Engineer: The target is a Bet v I/Major latex protein domain-containing protein from Lactuca.

Target sequence: MAQTVNLIGQVEITSGGDVLHDLLRFKPNDIPPMCSNKMYRCDLLSGQRGDVGSTICWNFTNDGKPQASKQIIEAVDEKNHKIVFKVIGGELVEIYKTFTIIFHVEEKGGKKFAIYTYAFEKPDEDVPYPTSLMDFMTTILKEMDENASRK

Starting minibinder: MSDLFLIESKRNGNKVTAKAYELIDGKLKKIAEKVVEVPESEKTRTFEVTLDDGRKIRLPAIIL

Analyst: Every structure and change in binding here is a computer prediction, with nothing measured at the bench.

Engineer: What happens with F5L, L6Q and I7L in the binder's first strand?

Analyst: Predicted affinity falls sharply. Originally, binder F5 and I7 pair backbones with target I8 and N6, while L6 rests against target V5, L7 and Y129. The new design has no reliable placement. Polar glutamine may suit that hydrophobic patch poorly, but the swaps aren't separated.

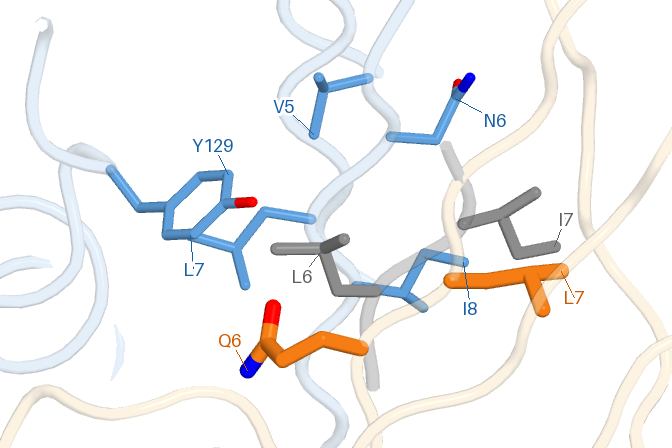
L6Q and I7L overlaid on the earlier pose near target V5, L7 and Y129, with old side chains gray, new ones orange and target residues blue. Only one of the repeated predictions is pictured each time, with dashes for its possible hydrogen bonds; the description keeps to bonds found in a majority of the models.

Engineer: And I7E and E8D, with P60L in the fifth strand?

Analyst: Predicted affinity falls, and the binder sits differently. D8 takes over position 7's backbone bond to target N6, and E7 takes over position 8's hydrogen bond to target Y129, suggesting a slipped strand. L60 reaches target E106, K108 and F113.

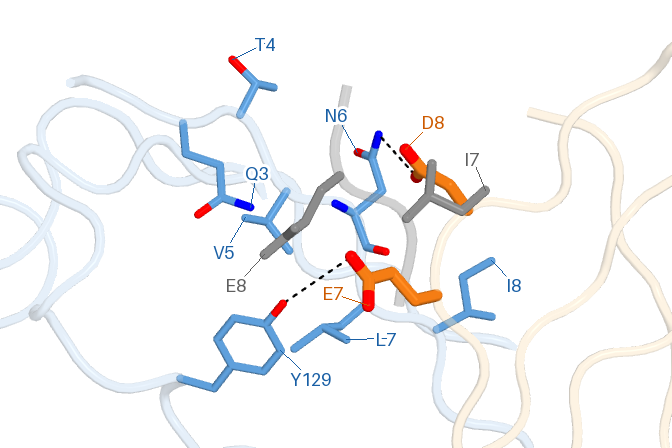
I7E and E8D near target N6, L7 and Y129.

Engineer: How about I7T, L28I and I62L?

Analyst: They lower predicted affinity. T7 keeps its backbone pairing but leaves target I8. In the fifth strand, L62 still touches target T100 and A119 but loses I102. Third-strand I28 keeps its contact with target Y129. Thinner packing may explain the drop.

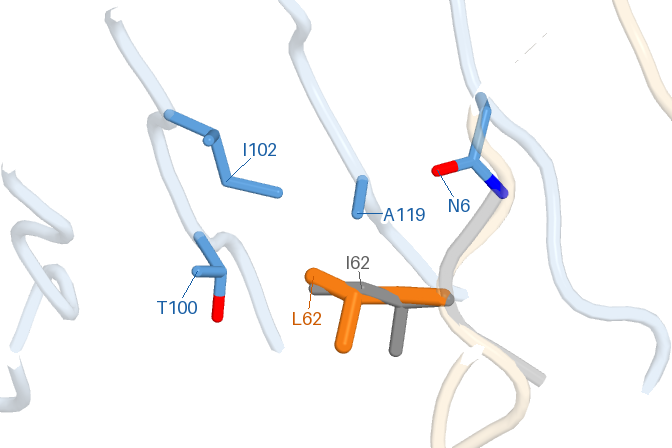
I62L beside target N6, T100, I102 and A119.

Engineer: What does D3L do alone?

Analyst: Predicted affinity holds steady. Binder D3 only grazes the target, whereas L3 pairs backbones with target Q10. That extra bond evidently isn't enough.

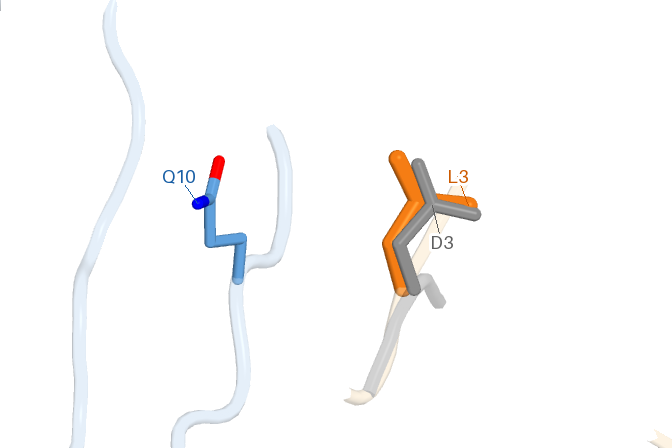
D3L beside target Q10.

Engineer: What about D3G, F5N and L23P?

Analyst: Predicted affinity drops. G3 pairs with target Q10 and N5 keeps the bond to target I8, but second-strand P23 loses leucine's contact with target T131. Proline and glycine generally suit strands poorly, so the binder's fold may also suffer.

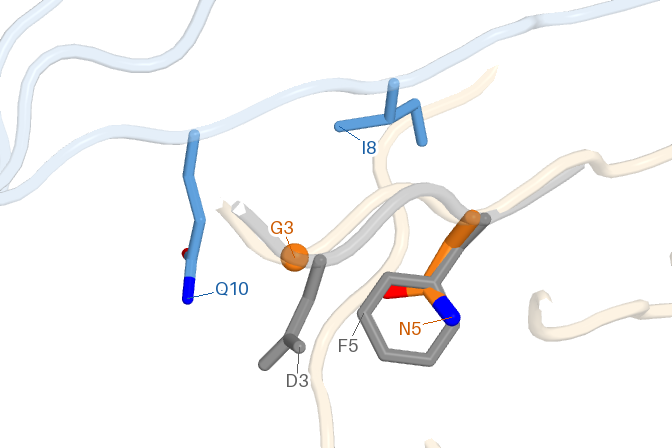
F5N and D3G beside target I8 and Q10.

Engineer: Suppose D3L comes with I7V and S9V?

Analyst: Predicted affinity is about the same. Pairing extends to target Q10 and, through binder M1, to target E12. However, V7 loses the packing against target I8, and V9 keeps only one of serine's two bonds to target T4. Gains and losses may cancel.

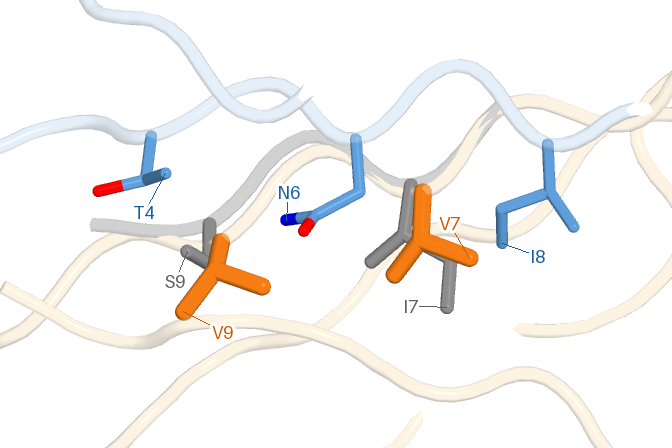
I7V and S9V beside target T4, N6 and I8.

Engineer: And P60I with A61T?

Analyst: Predicted affinity hardly moves. I60 settles against target H104, which proline only brushed, and T61 touches target N6 as alanine did. We still have the starting sequence as the working design.

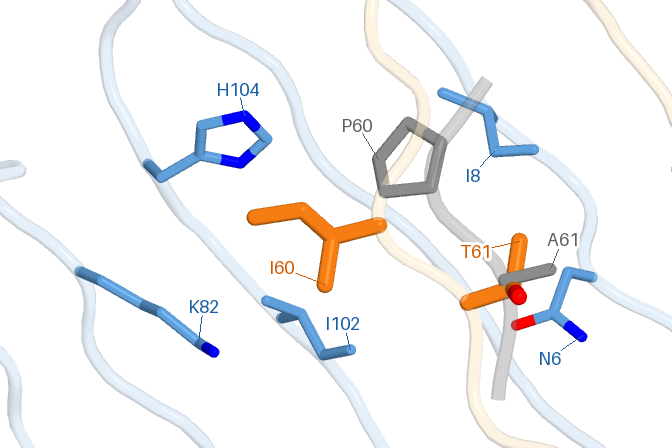
P60I and A61T near target N6, I8 and H104.

Engineer: What comes of D3Y, I7V and I62V?

Analyst: Predicted affinity rises, and this becomes the working design. Y3 and M1 pair with target Q10 and E12, while binder L4 and F5 gain packing against target L7 and Q10. V7 and V62 keep their bonds to target N6, though V62 retains A119 while losing T100 and I102. Longer pairing appeared earlier without benefit, so the added packing may matter, but no swap can be singled out.

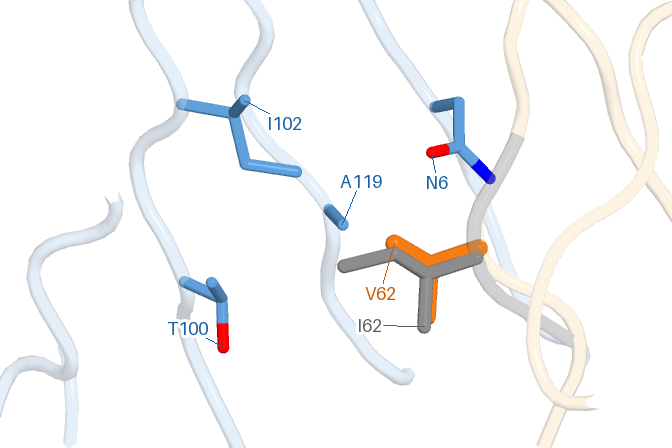
I62V beside target N6, T100, I102 and A119.

Engineer: From there, S9D and V62T?

Analyst: There is a steep fall in predicted affinity, and no dependable pose remains. Binder S9 had paired with target T4, and V62 had touched target A119. Aspartate favors strands poorly, and threonine brings a hydroxyl to a nonpolar contact. Either could be responsible.

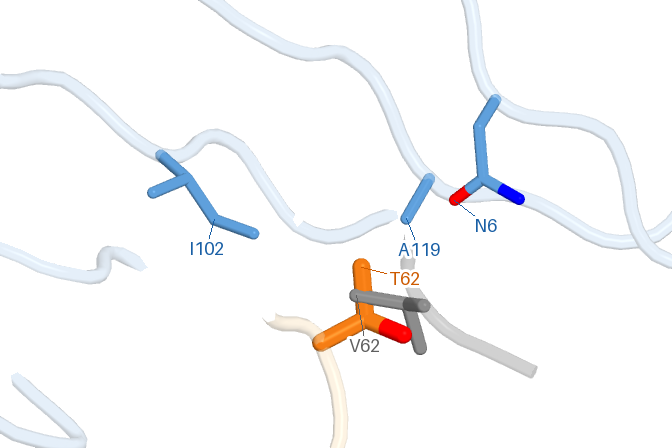
V62T near target N6, I102 and A119.

Engineer: What about F5M, V7N and S9H?

Analyst: Predicted affinity goes down. All three positions lose their backbone pairing, as do binder M1 and Y3. M5 moves onto target V5, L7 and Y129, the patch L6 occupied, so the strand appears to have shifted out of register.

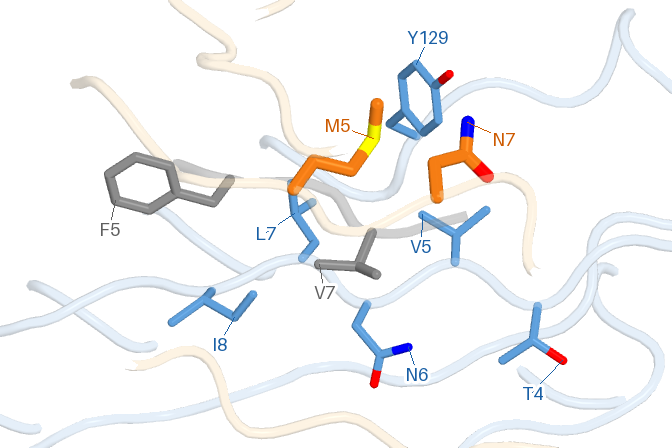
F5M and V7N near target V5, N6, L7 and Y129, with the old binder overlaid on the new pose.

Engineer: And S9G with R58E?

Analyst: The pair reduces predicted affinity. G9 still bonds to target T4, but fifth-strand R58 loses its salt bridge to target E106, and binder L59 and A61 lose their packing. Placing glutamate near another glutamate is a plausible cause, though glycine could also loosen the first strand.

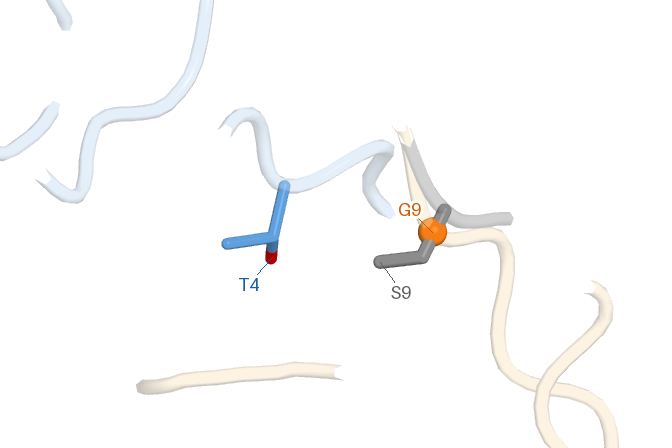
S9G beside target T4.

Engineer: What does M1S do at the binder's tip?

Analyst: Predicted affinity rises, so S1 joins the working design. Serine makes the same backbone bond to target E12 as methionine, leaving the gain unexplained by contacts.

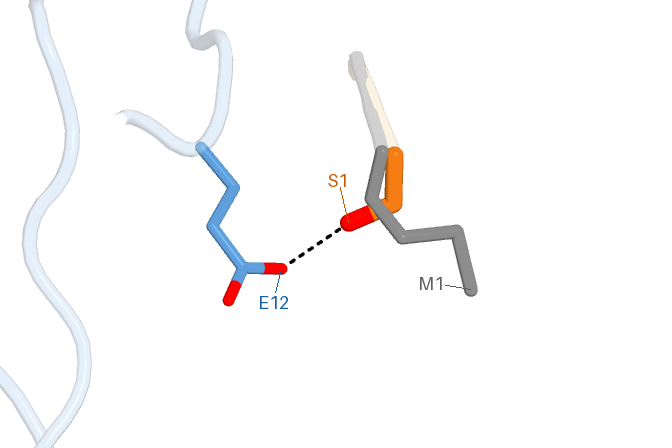
M1S beside target E12.

Engineer: How do F5V, V7T and A61L fare?

Analyst: Predicted affinity plunges. Binder V5 and T7 stay paired, but position 5 loses its packing against target Q10, and L61 loses alanine's contact with target N6. Binder S1 also leaves target E12, and L59 leaves target I8. Leucine may be too bulky at 61, though it isn't tested alone.

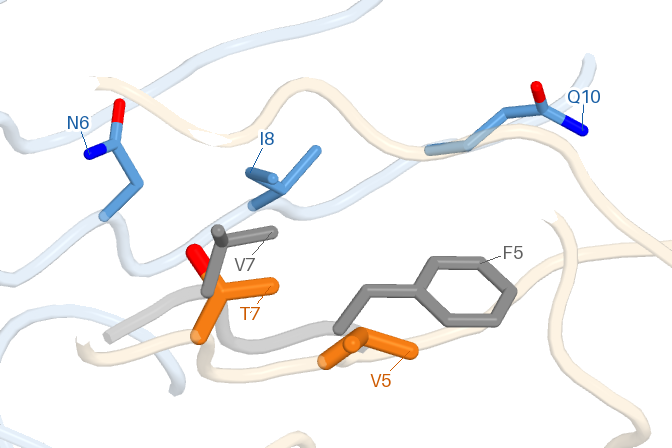
F5V and V7T beside target N6, I8 and Q10.

Engineer: And K10R, in the first strand?

Analyst: Predicted affinity is essentially unchanged. Arginine keeps lysine's contact with target Q3 and adds a salt bridge to target E125, which may be too exposed to contribute much.

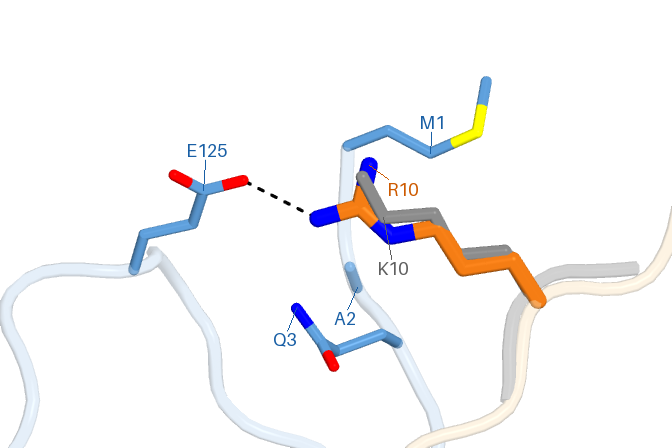
K10R near target Q3 and E125.

Engineer: What about S2V with P60E?

Analyst: Predicted affinity climbs, and both swaps enter the working design. Binder S2 touched target V11, while the more hydrophobic V2 also reaches T138 and K142 on a target helix. E60 replaces proline's glancing contacts with a salt bridge to target K82. Either or both could supply the gain.

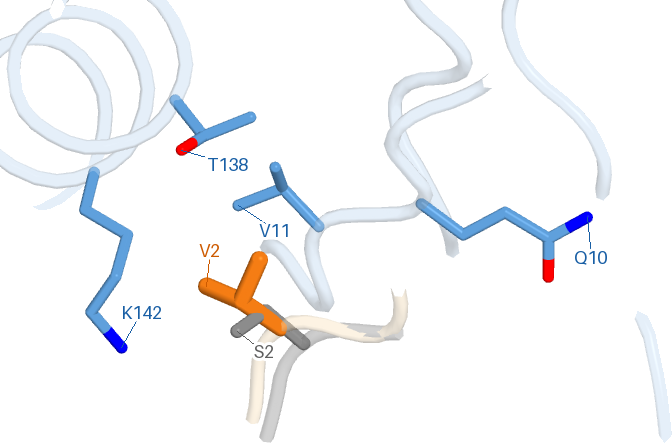
S2V among target Q10, V11, T138 and K142.

Engineer: And L4K with K10R?

Analyst: Predicted affinity stays level. Binder L4 now only skims the target, and K4 forms a salt bridge to target D135. Meanwhile, R10 loses the bridge to target E125 that K10 makes in this working design, so one charge pair may simply replace another.

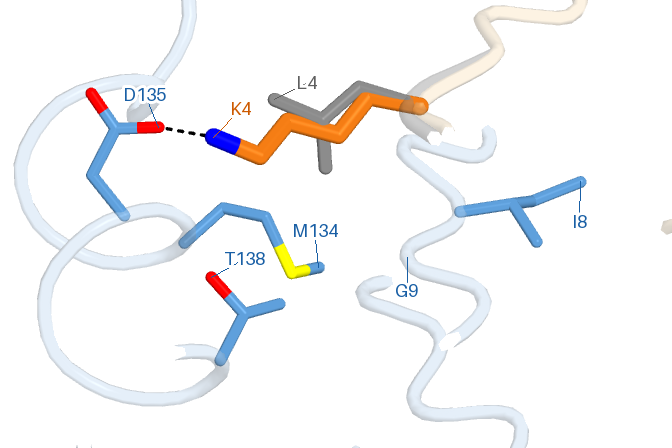
L4K near target M134, D135 and T138.

Engineer: Which design is best overall?

Analyst: The one carrying M1S, S2V, D3Y, I7V, P60E and I62V. Its predicted affinity is far above the start's, with a confidently modelled interface.

Final sequence: SVYLFLVESKRNGNKVTAKAYELIDGKLKKIAEKVVEVPESEKTRTFEVTLDDGRKIRLEAVIL

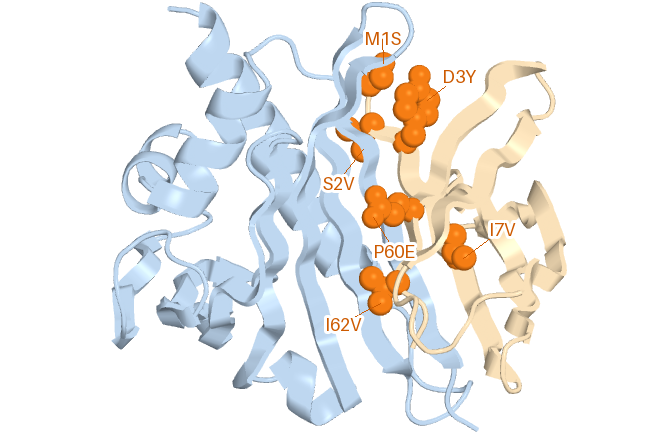
The final complex, with the target pale blue, the binder pale orange and side chains changed from the start as orange spheres.

Engineer: So what does this target want from a binder?

Analyst: The predictions favor a strand paired in register, with binder positions 1, 3, 5, 7 and 9 meeting target E12, Q10, I8, N6 and T4. Serine suits position 1. The best design has aromatic Y3 and F5 against target F113 and Q10, valine or the original isoleucine works at 7, and S9 adds a second bond to target T4. Hydrophobic V2 covers target V11 and the helix, while L6 covers target V5, L7 and Y129.

In the fifth strand, they favor positive R58 facing target E106, negative E60 facing target K82, small A61 against target N6 and nonpolar V62 against target A119. Extra bonds alone don't guarantee higher predicted affinity.

They argue against polar side chains at binder positions 6, 7 and 62, aspartate or glycine at 9, proline at 23, a negative charge at 58 and leucine at 61. Those swaps all come in combinations, so each warning is tentative.